# Side-chain substitutions in a minibinder against a YqcC-like protein

The target was a YqcC-like domain-containing protein from Enterobacterales. Its binding site combined helical surfaces with neighbouring loops, presenting aromatic and aliphatic side chains alongside several charged ones.

Target sequence: MTPEQLITQRLEQVEAVLREHDLWQSTPPDPSAFDSREPFCLDTLEPLQWLQWVLIPRMHALIAARHPLPQNFAVAPYYEVALVPDQPGVAPLLLTLRQLDALLKDAAV

Starting 94-residue minibinder: SLANLSREERIEILRLIFSFIENAAAVNEVAREQFEEYRESGALPNFNGEEVYKSLSPEEKEKFDKDLEELRKKLEKIGVDPEKILAKFGLVPQ

Modelled complex:
């Protein structure tokens, strides 16, 4: 499989984990929430909202357009701090995000 | 330990880390290049604090060390091991 295909597979797995544990939202955040000047929109988006509504769609769009993938990119550390570890779905989510980070690091060669 | 923290304490840790990185990026080209990928992609790069530190003048190193020590104290006050958090975000050499 190409790096892009492996990354797409992991993005689909992130969505699947969120859906399995009732963490996937059906209604988007208010559009003004995306105007945040803070990293990960910390002041306006919950951590999982940034994942669902910003990261996942952006990565799919970059791959579909055949644009270069980001280098030196990591999201797992943010979620390891932001999420409560005993919340259902968090353990498999963090595993999947670490795998995504590793694929992005390898693709940056 | 992160396991015992409230949601608000977790967000405070993240704000402290990102504020430190943003302040470094405002005054140092190496840090700024690492931070600019965030502005284009919406996600932070793995920060390389060792690379940034090597690029600093002696006066800038003194400020960086002071700011990092202040960050350590704030993290300790929240109840986490500062070195684990700093390493997680690439702020300390390894």
């Amino acid at each position: 499989m190409t790096p892009e295909q492996l990354i797409t597979q992991r993005l689909e797995q992130v969505e699947a984990v969120l859906r399995e544990h009732d963490l996937w939202q059906s209604t988007p955040p208010d559009p003004s929430a995306f105007d945040s000047r803070e990293p990960f929109c910390l002041d306006t988006l919950e951590p999982l909202q940034w994942l669902q509504w910003v990261l996942i769609p952006r990565m799919h769009a970059l791959i579909a357009a055949r644009h270069p993938l980001p280098q030196n990119f990591a999201v797992a550390p943010y979620y390891e701090v932001a999420l409560v570890p005993d919340q259902p779905g968090v353990a498999p989510l963090l595993l999947t995000l670490r795998q995504l980070d590793a694929l992005l690091k390898d693709a940056a060669v | 330990s992160l396991a015992n923290l409230s949601r608000e304490e977790r967000i405070e840790i993240l704000r402290l880390i990102f504020s430190f990185i943003e302040n470094a990026a405002a005054v140092n080209e190496v840090a700024r290049e690492q931070f600019e990928e965030y502005r284009e992609s919406g996600a932070l790069p793995n920060f390389n604090g060792e690379e940034v530190y090597k690029s600093l003048s002696p006066e800038e190193k003194e400020k960086f060390d002071k700011d990092l020590e202040e960050l350590r104290k704030k993290l300790e006050k929240i109840g986490v091991d500062p070195e684990k958090i700093l390493a997680k975000f690439g702020l300390v050499p390894q």

All structures and outcomes here were computed, and none was measured in a laboratory. Each mutant was made from, and compared with, the best design so far, called the working design. Substituted residues always belong to the binder.

## Helix 1, helix 2 and the adjoining loops

The first mutant changed glutamate 37 to glutamine in helix 2. The glutamate lay against target Pro70 and Gln71, hydrogen-bonding to the latter's backbone. Predicted affinity stayed about the same. The glutamine bonded to target Asn72 instead, apparently an even trade.

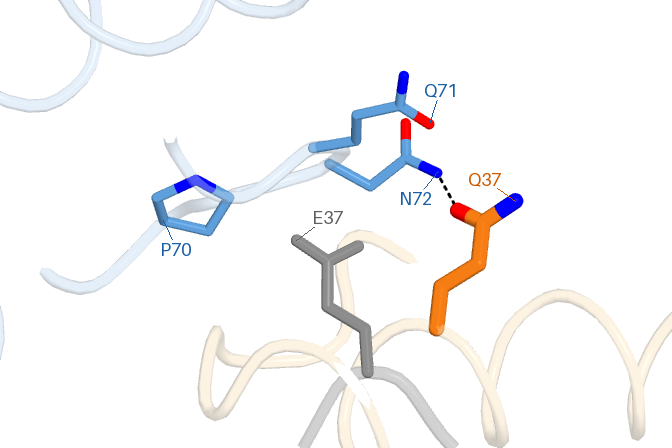
Glutamate 37 to glutamine beside target Pro70, Gln71 and Asn72, with the old side chain gray, the new one orange and target residues blue. Dashes in these pictures mark polar contacts in a single prediction; the text goes by what most predictions agree on, which may be fewer bonds.

Arginine 10 to leucine came with isoleucine 11 to glutamine and asparagine 46 to leucine. Arg10 hydrogen-bonded to the target backbone at Val81 and Leu83, Ile11 grazed target Leu42, and Asn46 paired backbones with target Asn72. This binder was expected to bind far less tightly. Gln11 bonded to the target's Leu42 backbone and Leu46 kept its pairing, but Leu10 could not replace the arginine's hydrogen bonds, a plausible cost.

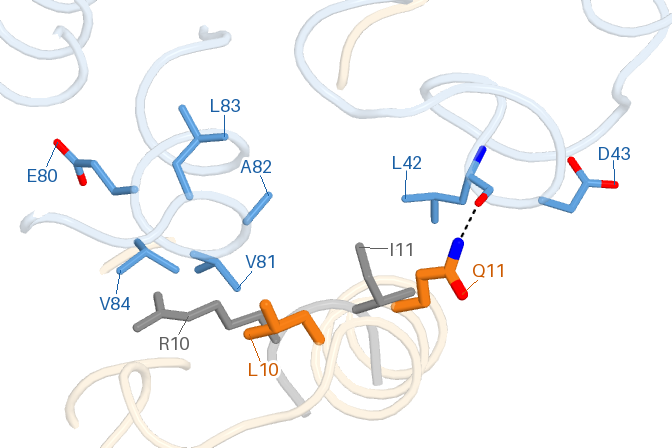
Arginine 10 to leucine and isoleucine 11 to glutamine near target Leu42, Val81 and Leu83.

The next mutant combined isoleucine 13 to glutamine, alanine 43 to glutamate and leucine 44 to valine. On the target, Ile13 touched Val81, Ala43 met Trp50 and Phe73, and Leu44 covered Pro39 and Phe40. Computed affinity worsened greatly. Gln13 kept its partner, while Glu43 lost target Trp50 and Val44 lost target Pro39. Polar groups on these nonpolar surfaces may have contributed.

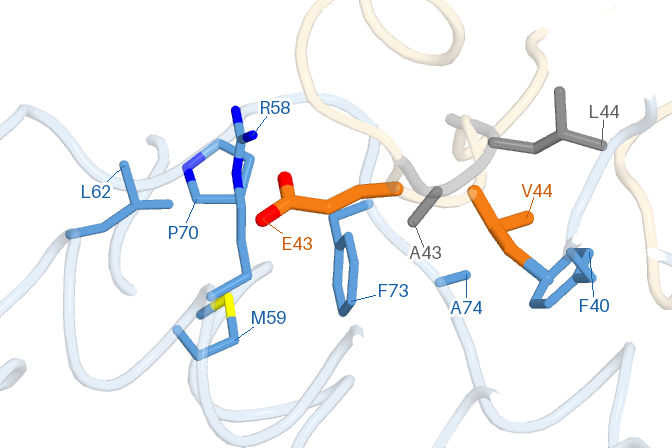
Leucine 44 to valine and alanine 43 to glutamate near target Phe40, Pro70 and Phe73.

Leucine 14 to phenylalanine altered a helix 1 residue seated among target Leu42, Tyr78, Val81 and Ala82. The complex was predicted to be much less stable. The ring kept those neighbours, but binder Leu2 lost target Val81 and binder Phe89 lost target Tyr78, suggesting that its bulk disturbed the surrounding fit.

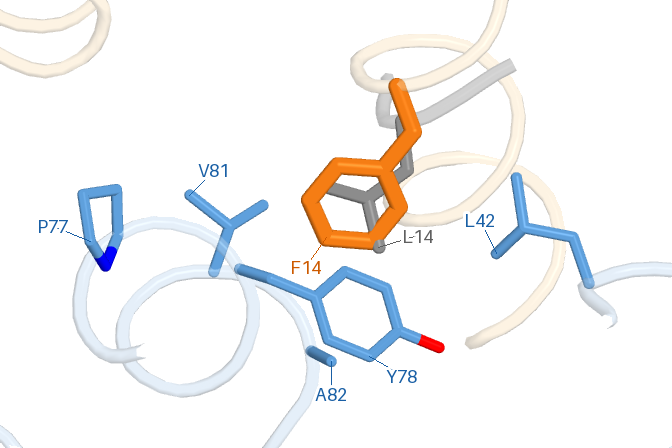
Leucine 14 to phenylalanine among target Leu42, Tyr78, Val81 and Ala82.

Phenylalanine 18 to leucine accompanied lysine 88 to phenylalanine and phenylalanine 89 to leucine. Both original rings touched target Tyr78, among other residues, and Lys88 formed a salt bridge with target Glu80. Modelled affinity went down sharply. Leu18 reached only target Pro39, the bridge disappeared, and Leu89 had no lasting partner. Leucine probably could not cover the same surface as the rings.

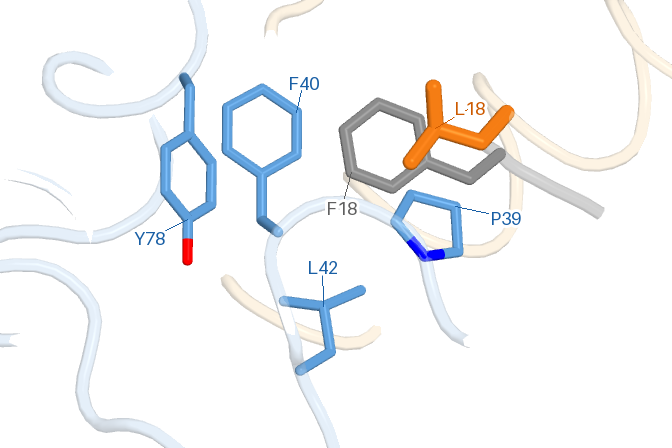
Phenylalanine 18 to leucine beside target Pro39, Phe40, Leu42 and Tyr78.

Arginine 10 to leucine was then joined by glutamate 37 to phenylalanine and leucine 44 to tyrosine. The original residues engaged the target around Val81, Gln71 and Phe40, respectively. Together the substitutions greatly weakened predicted binding. The binder could not be placed reliably, so no contacts explained the result.

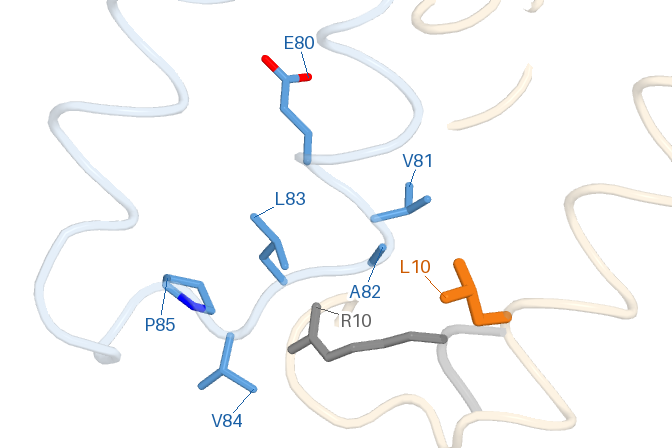
Arginine 10 to leucine with target residues Glu80 through Pro85.

Arginine 10 to tryptophan changed only the residue that bonded to the backbone of target Val81 and Leu83. Affinity was predicted to fall steeply. The binding geometry was uncertain, but a rigid indole seemed a poor replacement for arginine's flexible reach and hydrogen-bond donors.

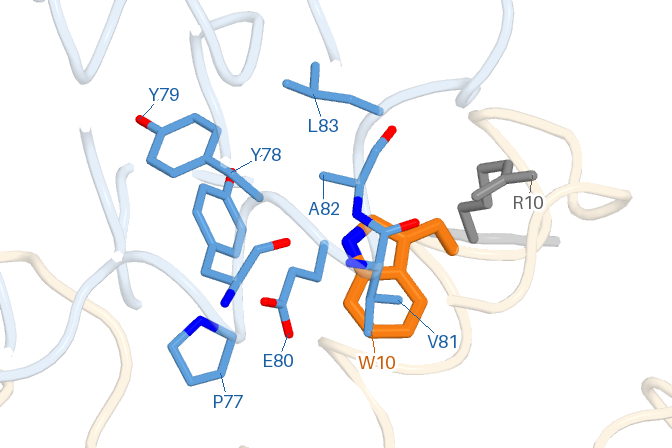
Arginine 10 to tryptophan, overlaid on the working design's pose, near target Val81, Ala82 and Leu83.

Leucine 2 to glycine removed an N-terminal side chain resting on target Val81. The binder was expected to bind about as tightly. Gly2 made no persistent contact, which suggested that this peripheral packing added little.

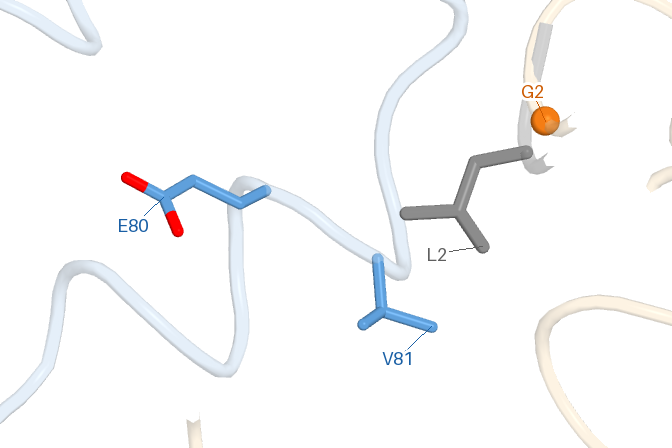
Leucine 2 to glycine beside target Glu80 and Val81.

Leucine 14 to isoleucine reshaped the side chain between target Leu42, Tyr78, Val81 and Ala82. Computed affinity improved, and this mutant became the working design. Ile14 kept all those partners except Ala82, while binder Phe18 lost target Phe40 and Leu42. These losses did not explain the gain, although different branching at the same volume may have fitted better.

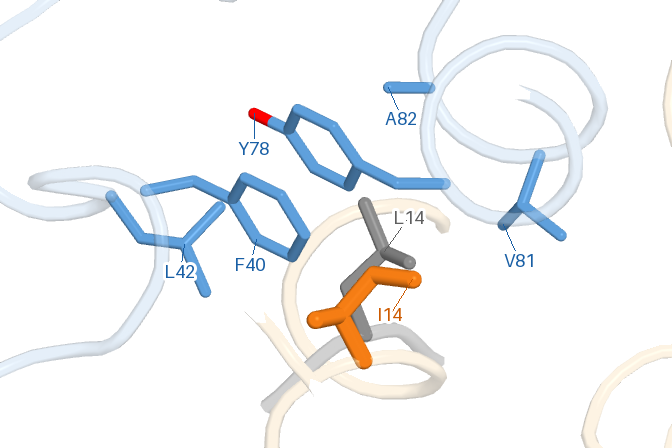
Leucine 14 to isoleucine among target Phe40, Leu42, Tyr78 and Val81.

## Helix 2, the central loop and helix 5

Glutamate 37 to glutamine, serine 41 to methionine and asparagine 46 to alanine were made together. In the working design all three positions touched target Phe73. The modelled complex was more stable, and the substitutions were carried forward. Gln37 met target Gln71, Ala46 retained the backbone bond to target Asn72, and Met41 spanned target Arg58, Pro70 and Phe73. Methionine's longer nonpolar reach may have helped, but its effect was not isolated.

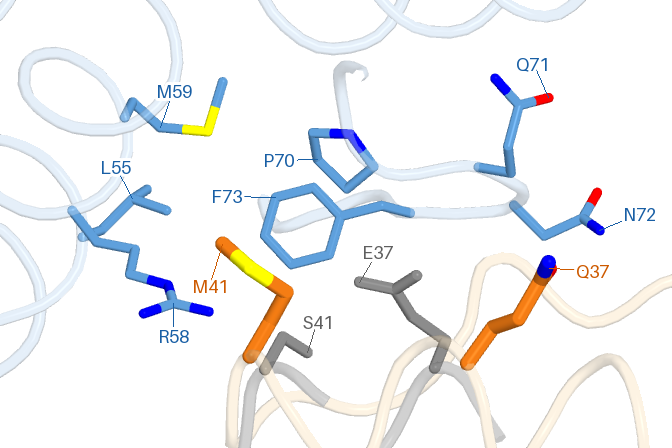
Serine 41 to methionine and glutamate 37 to glutamine near target Arg58, Pro70, Gln71 and Phe73.

Glutamine 34 to methionine came with leucine 44 to histidine and isoleucine 85 to valine. Leu44 rested on target Phe40, whereas Gln34 and Ile85 only brushed target Asn72 and Val81, respectively. Predicted affinity dropped substantially. His44 shifted to target Pro39, Val85 made no lasting contact, and binder Lys88 lost target Pro77 and Val81. Poorer hydrophobic packing in either region could have been responsible.

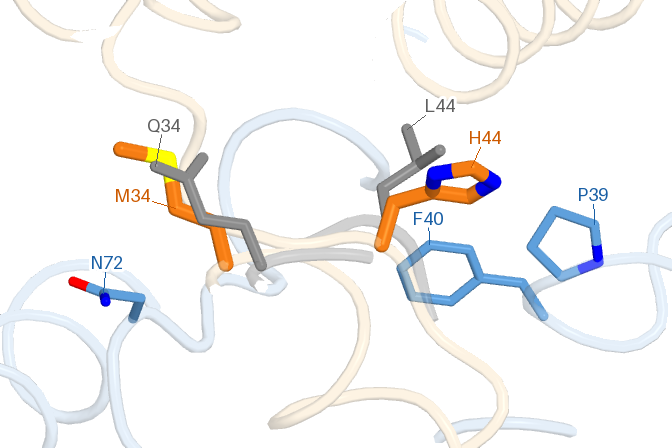
Leucine 44 to histidine and glutamine 34 to methionine near target Pro39, Phe40 and Asn72.

Another mutant carried alanine 3 to phenylalanine, tyrosine 38 to valine and methionine 41 to glutamine. Ala3 grazed target Pro85, Tyr38 had no stable partner, and Met41 lay across target Arg58, Pro70 and Phe73. The set markedly weakened modelled binding. Phe3 settled on target Pro85 and Val38 on target Pro39, but Gln41 retained only Phe73, consistent with a useful role for methionine.

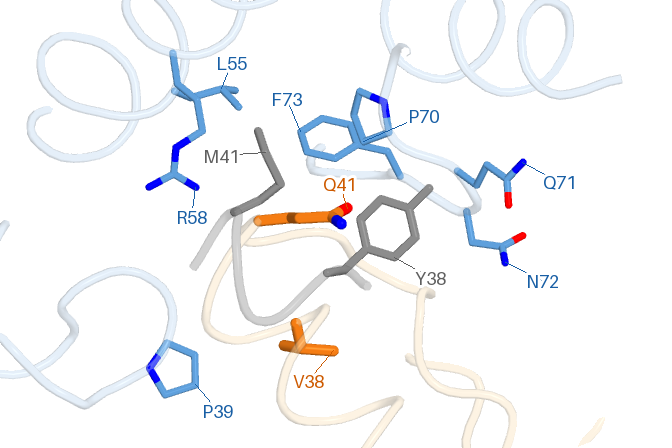
Methionine 41 to glutamine and tyrosine 38 to valine near target Pro39, Arg58 and Phe73.

Tyrosine 38 to leucine was combined with alanine 43 to asparagine and lysine 88 to leucine. Tyr38 lacked a regular partner, Ala43 nestled against target Phe40, Trp50 and Phe73, and Lys88 bridged to target Glu80. A large decrease in affinity was predicted. Leu88 lost the salt bridge, Asn43 left the aromatic cluster for target Glu38 and Pro39, and binder Gly42 lost its backbone bond to target Phe40. The larger, polar residue at 43 may have displaced the loop.

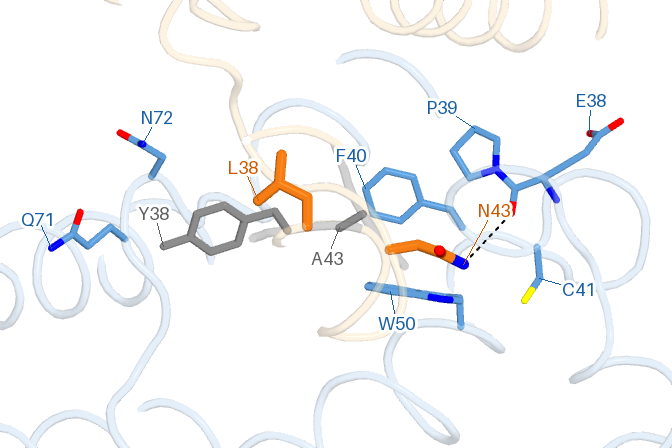
Alanine 43 to asparagine and tyrosine 38 to leucine near target Glu38, Pro39, Phe40 and Trp50.

Lysine 88 to leucine was next paired with alanine 3 to lysine and tyrosine 38 to alanine. Of the original residues, only Lys88 engaged the target firmly, at Pro77, Glu80 and Val81. This binder was expected to bind more tightly and became the working design. Lys3 lay on target Pro85, Ala38 skimmed target Asn72 and Phe73, and Leu88 kept Pro77 and Glu80. The salt bridge thus appeared dispensable, though no single substitution could be credited.

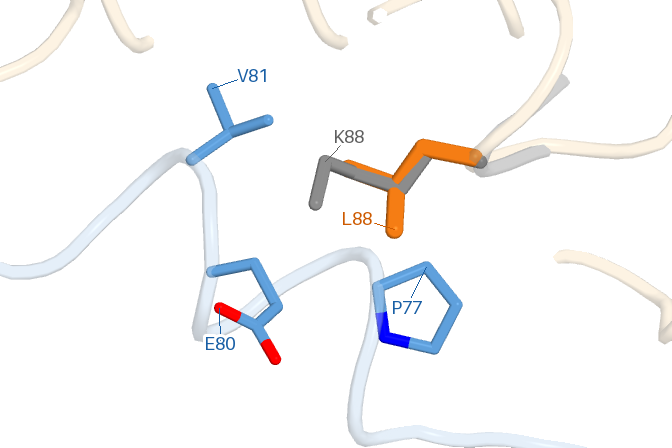
Lysine 88 to leucine beside target Pro77, Glu80 and Val81.

Leucine 44 to phenylalanine, leucine 88 to glutamate and phenylalanine 89 to tryptophan followed. On the target, Leu44 touched Phe40, Leu88 met Pro77 and Glu80, and Phe89 covered Pro77, Tyr78 and Val81. Computed affinity worsened severely. Phe44 added contacts, but Trp89 lost target Val81, and Glu88 placed a negative charge near target Glu80. Repulsion probably contributed.

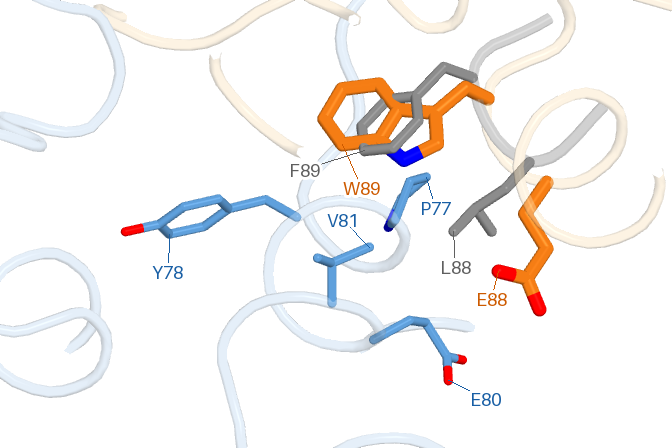
Phenylalanine 89 to tryptophan and leucine 88 to glutamate beside target Pro77, Tyr78, Glu80 and Val81.

## Helix 1 and the central loop

Arginine 7 to histidine came with arginine 15 to phenylalanine and alanine 43 to proline. The arginines formed salt bridges with target Glu46 and Glu38, respectively, and Ala43 sat in the aromatic cluster. The predicted complex was far less stable. Both bridges vanished, Phe15 leaned on target Leu42, and Pro43 exchanged target Phe73 for Pro39. Lost charge pairing was a likely factor.

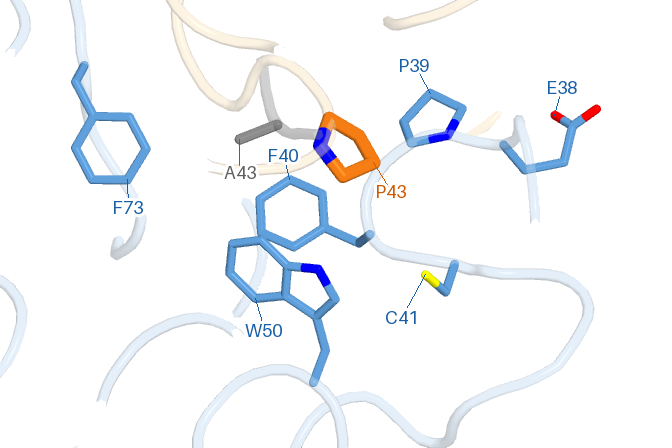
Alanine 43 to proline among target Pro39, Phe40, Trp50 and Phe73.

Alanine 43 to isoleucine, made alone, enlarged the side chain facing target Phe40, Trp50 and Phe73. Modelled affinity went down. Ile43 kept the same partners, but binder Met41 lost target Leu62, suggesting limited room even for a hydrophobic replacement.

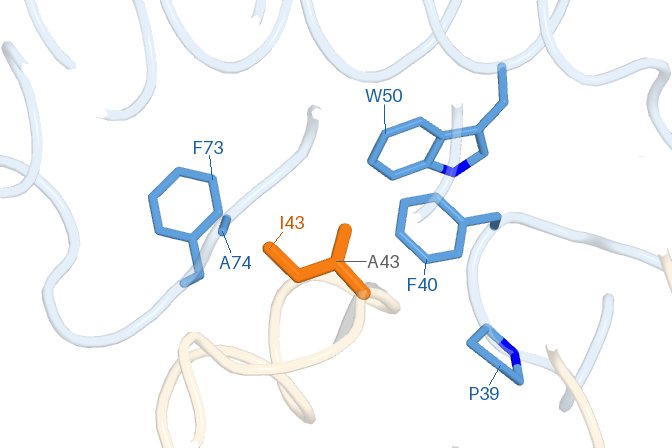
Alanine 43 to isoleucine among target Phe40, Trp50 and Phe73.

Isoleucine 13 to tyrosine introduced a ring where the binder touched target Val81. The substitution greatly weakened predicted binding. Tyr13 still reached that valine, but binder Arg10 lost its hydrogen bonds to the target backbone and binder Ile14 lost target Phe40. The ring may have shifted helix 1.

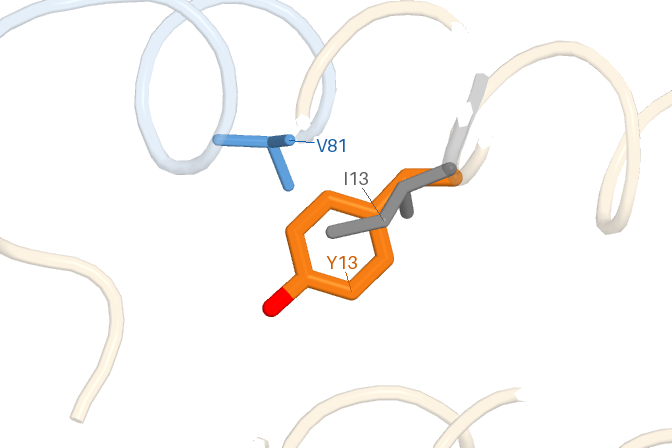
Isoleucine 13 to tyrosine beside target Val81.

Arginine 15 to proline replaced the salt-bridge partner of target Glu38. Affinity was predicted to decrease. Pro15 touched target Leu42 instead, binder Arg7 lost its bridge to target Glu46, and the binder's N-terminal contacts rearranged. Besides removing a charge, proline may have distorted helix 1, since it cannot donate a backbone hydrogen bond.

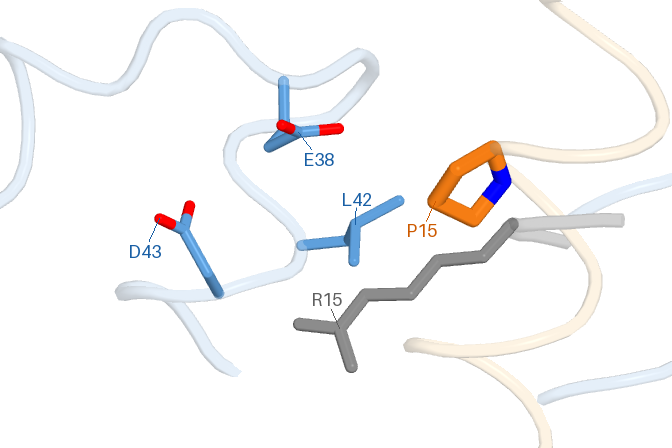
Arginine 15 to proline near target Glu38, Leu42 and Asp43.

## The interface as a whole

The best design carried alanine 3 to lysine, leucine 14 to isoleucine, glutamate 37 to glutamine, tyrosine 38 to alanine, serine 41 to methionine, asparagine 46 to alanine and lysine 88 to leucine. It was predicted to bind far better than the starting design, with a confidently modelled interface.

Final sequence: SLKNLSREERIEIIRLIFSFIENAAAVNEVAREQFEQAREMGALPAFNGEEVYKSLSPEEKEKFDKDLEELRKKLEKIGVDPEKILALFGLVPQ

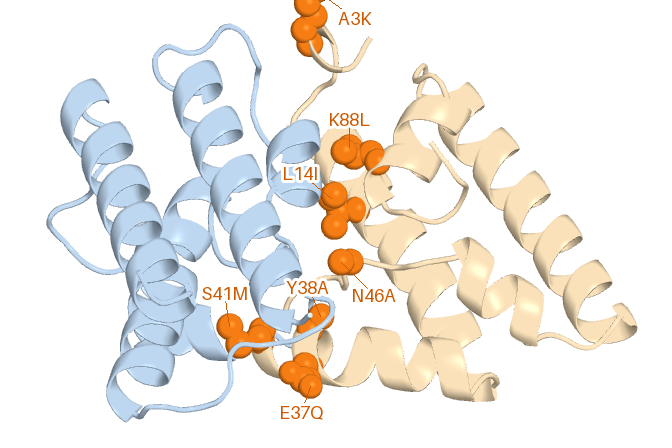
The final complex, with the target pale blue, the binder pale orange and side chains that differ from the start as orange spheres.

The predictions favored a hydrophobic surface against target Tyr78 and Val81, with compact aliphatic side chains at binder positions 13 and 14 and phenylalanine retained at 89. Around it, they favored binder Arg10 for hydrogen bonds to the target backbone, and binder Arg7 and Arg15 opposite target Glu46 and Glu38.

At the target's Phe40, Trp50 and Phe73 cluster, the preferred binder had a small alanine at 43, flanked by methionine at 41 and leucine at 44, with backbone hydrogen bonds from 42 and 46. Support for the side chains at 7, 41, 44 and 89 came only from combined substitutions. The predictions disfavored aromatic rings at binder positions 10, 13 and 14, proline at 15, extra bulk at 43 and, less certainly, a negative charge facing target Glu80.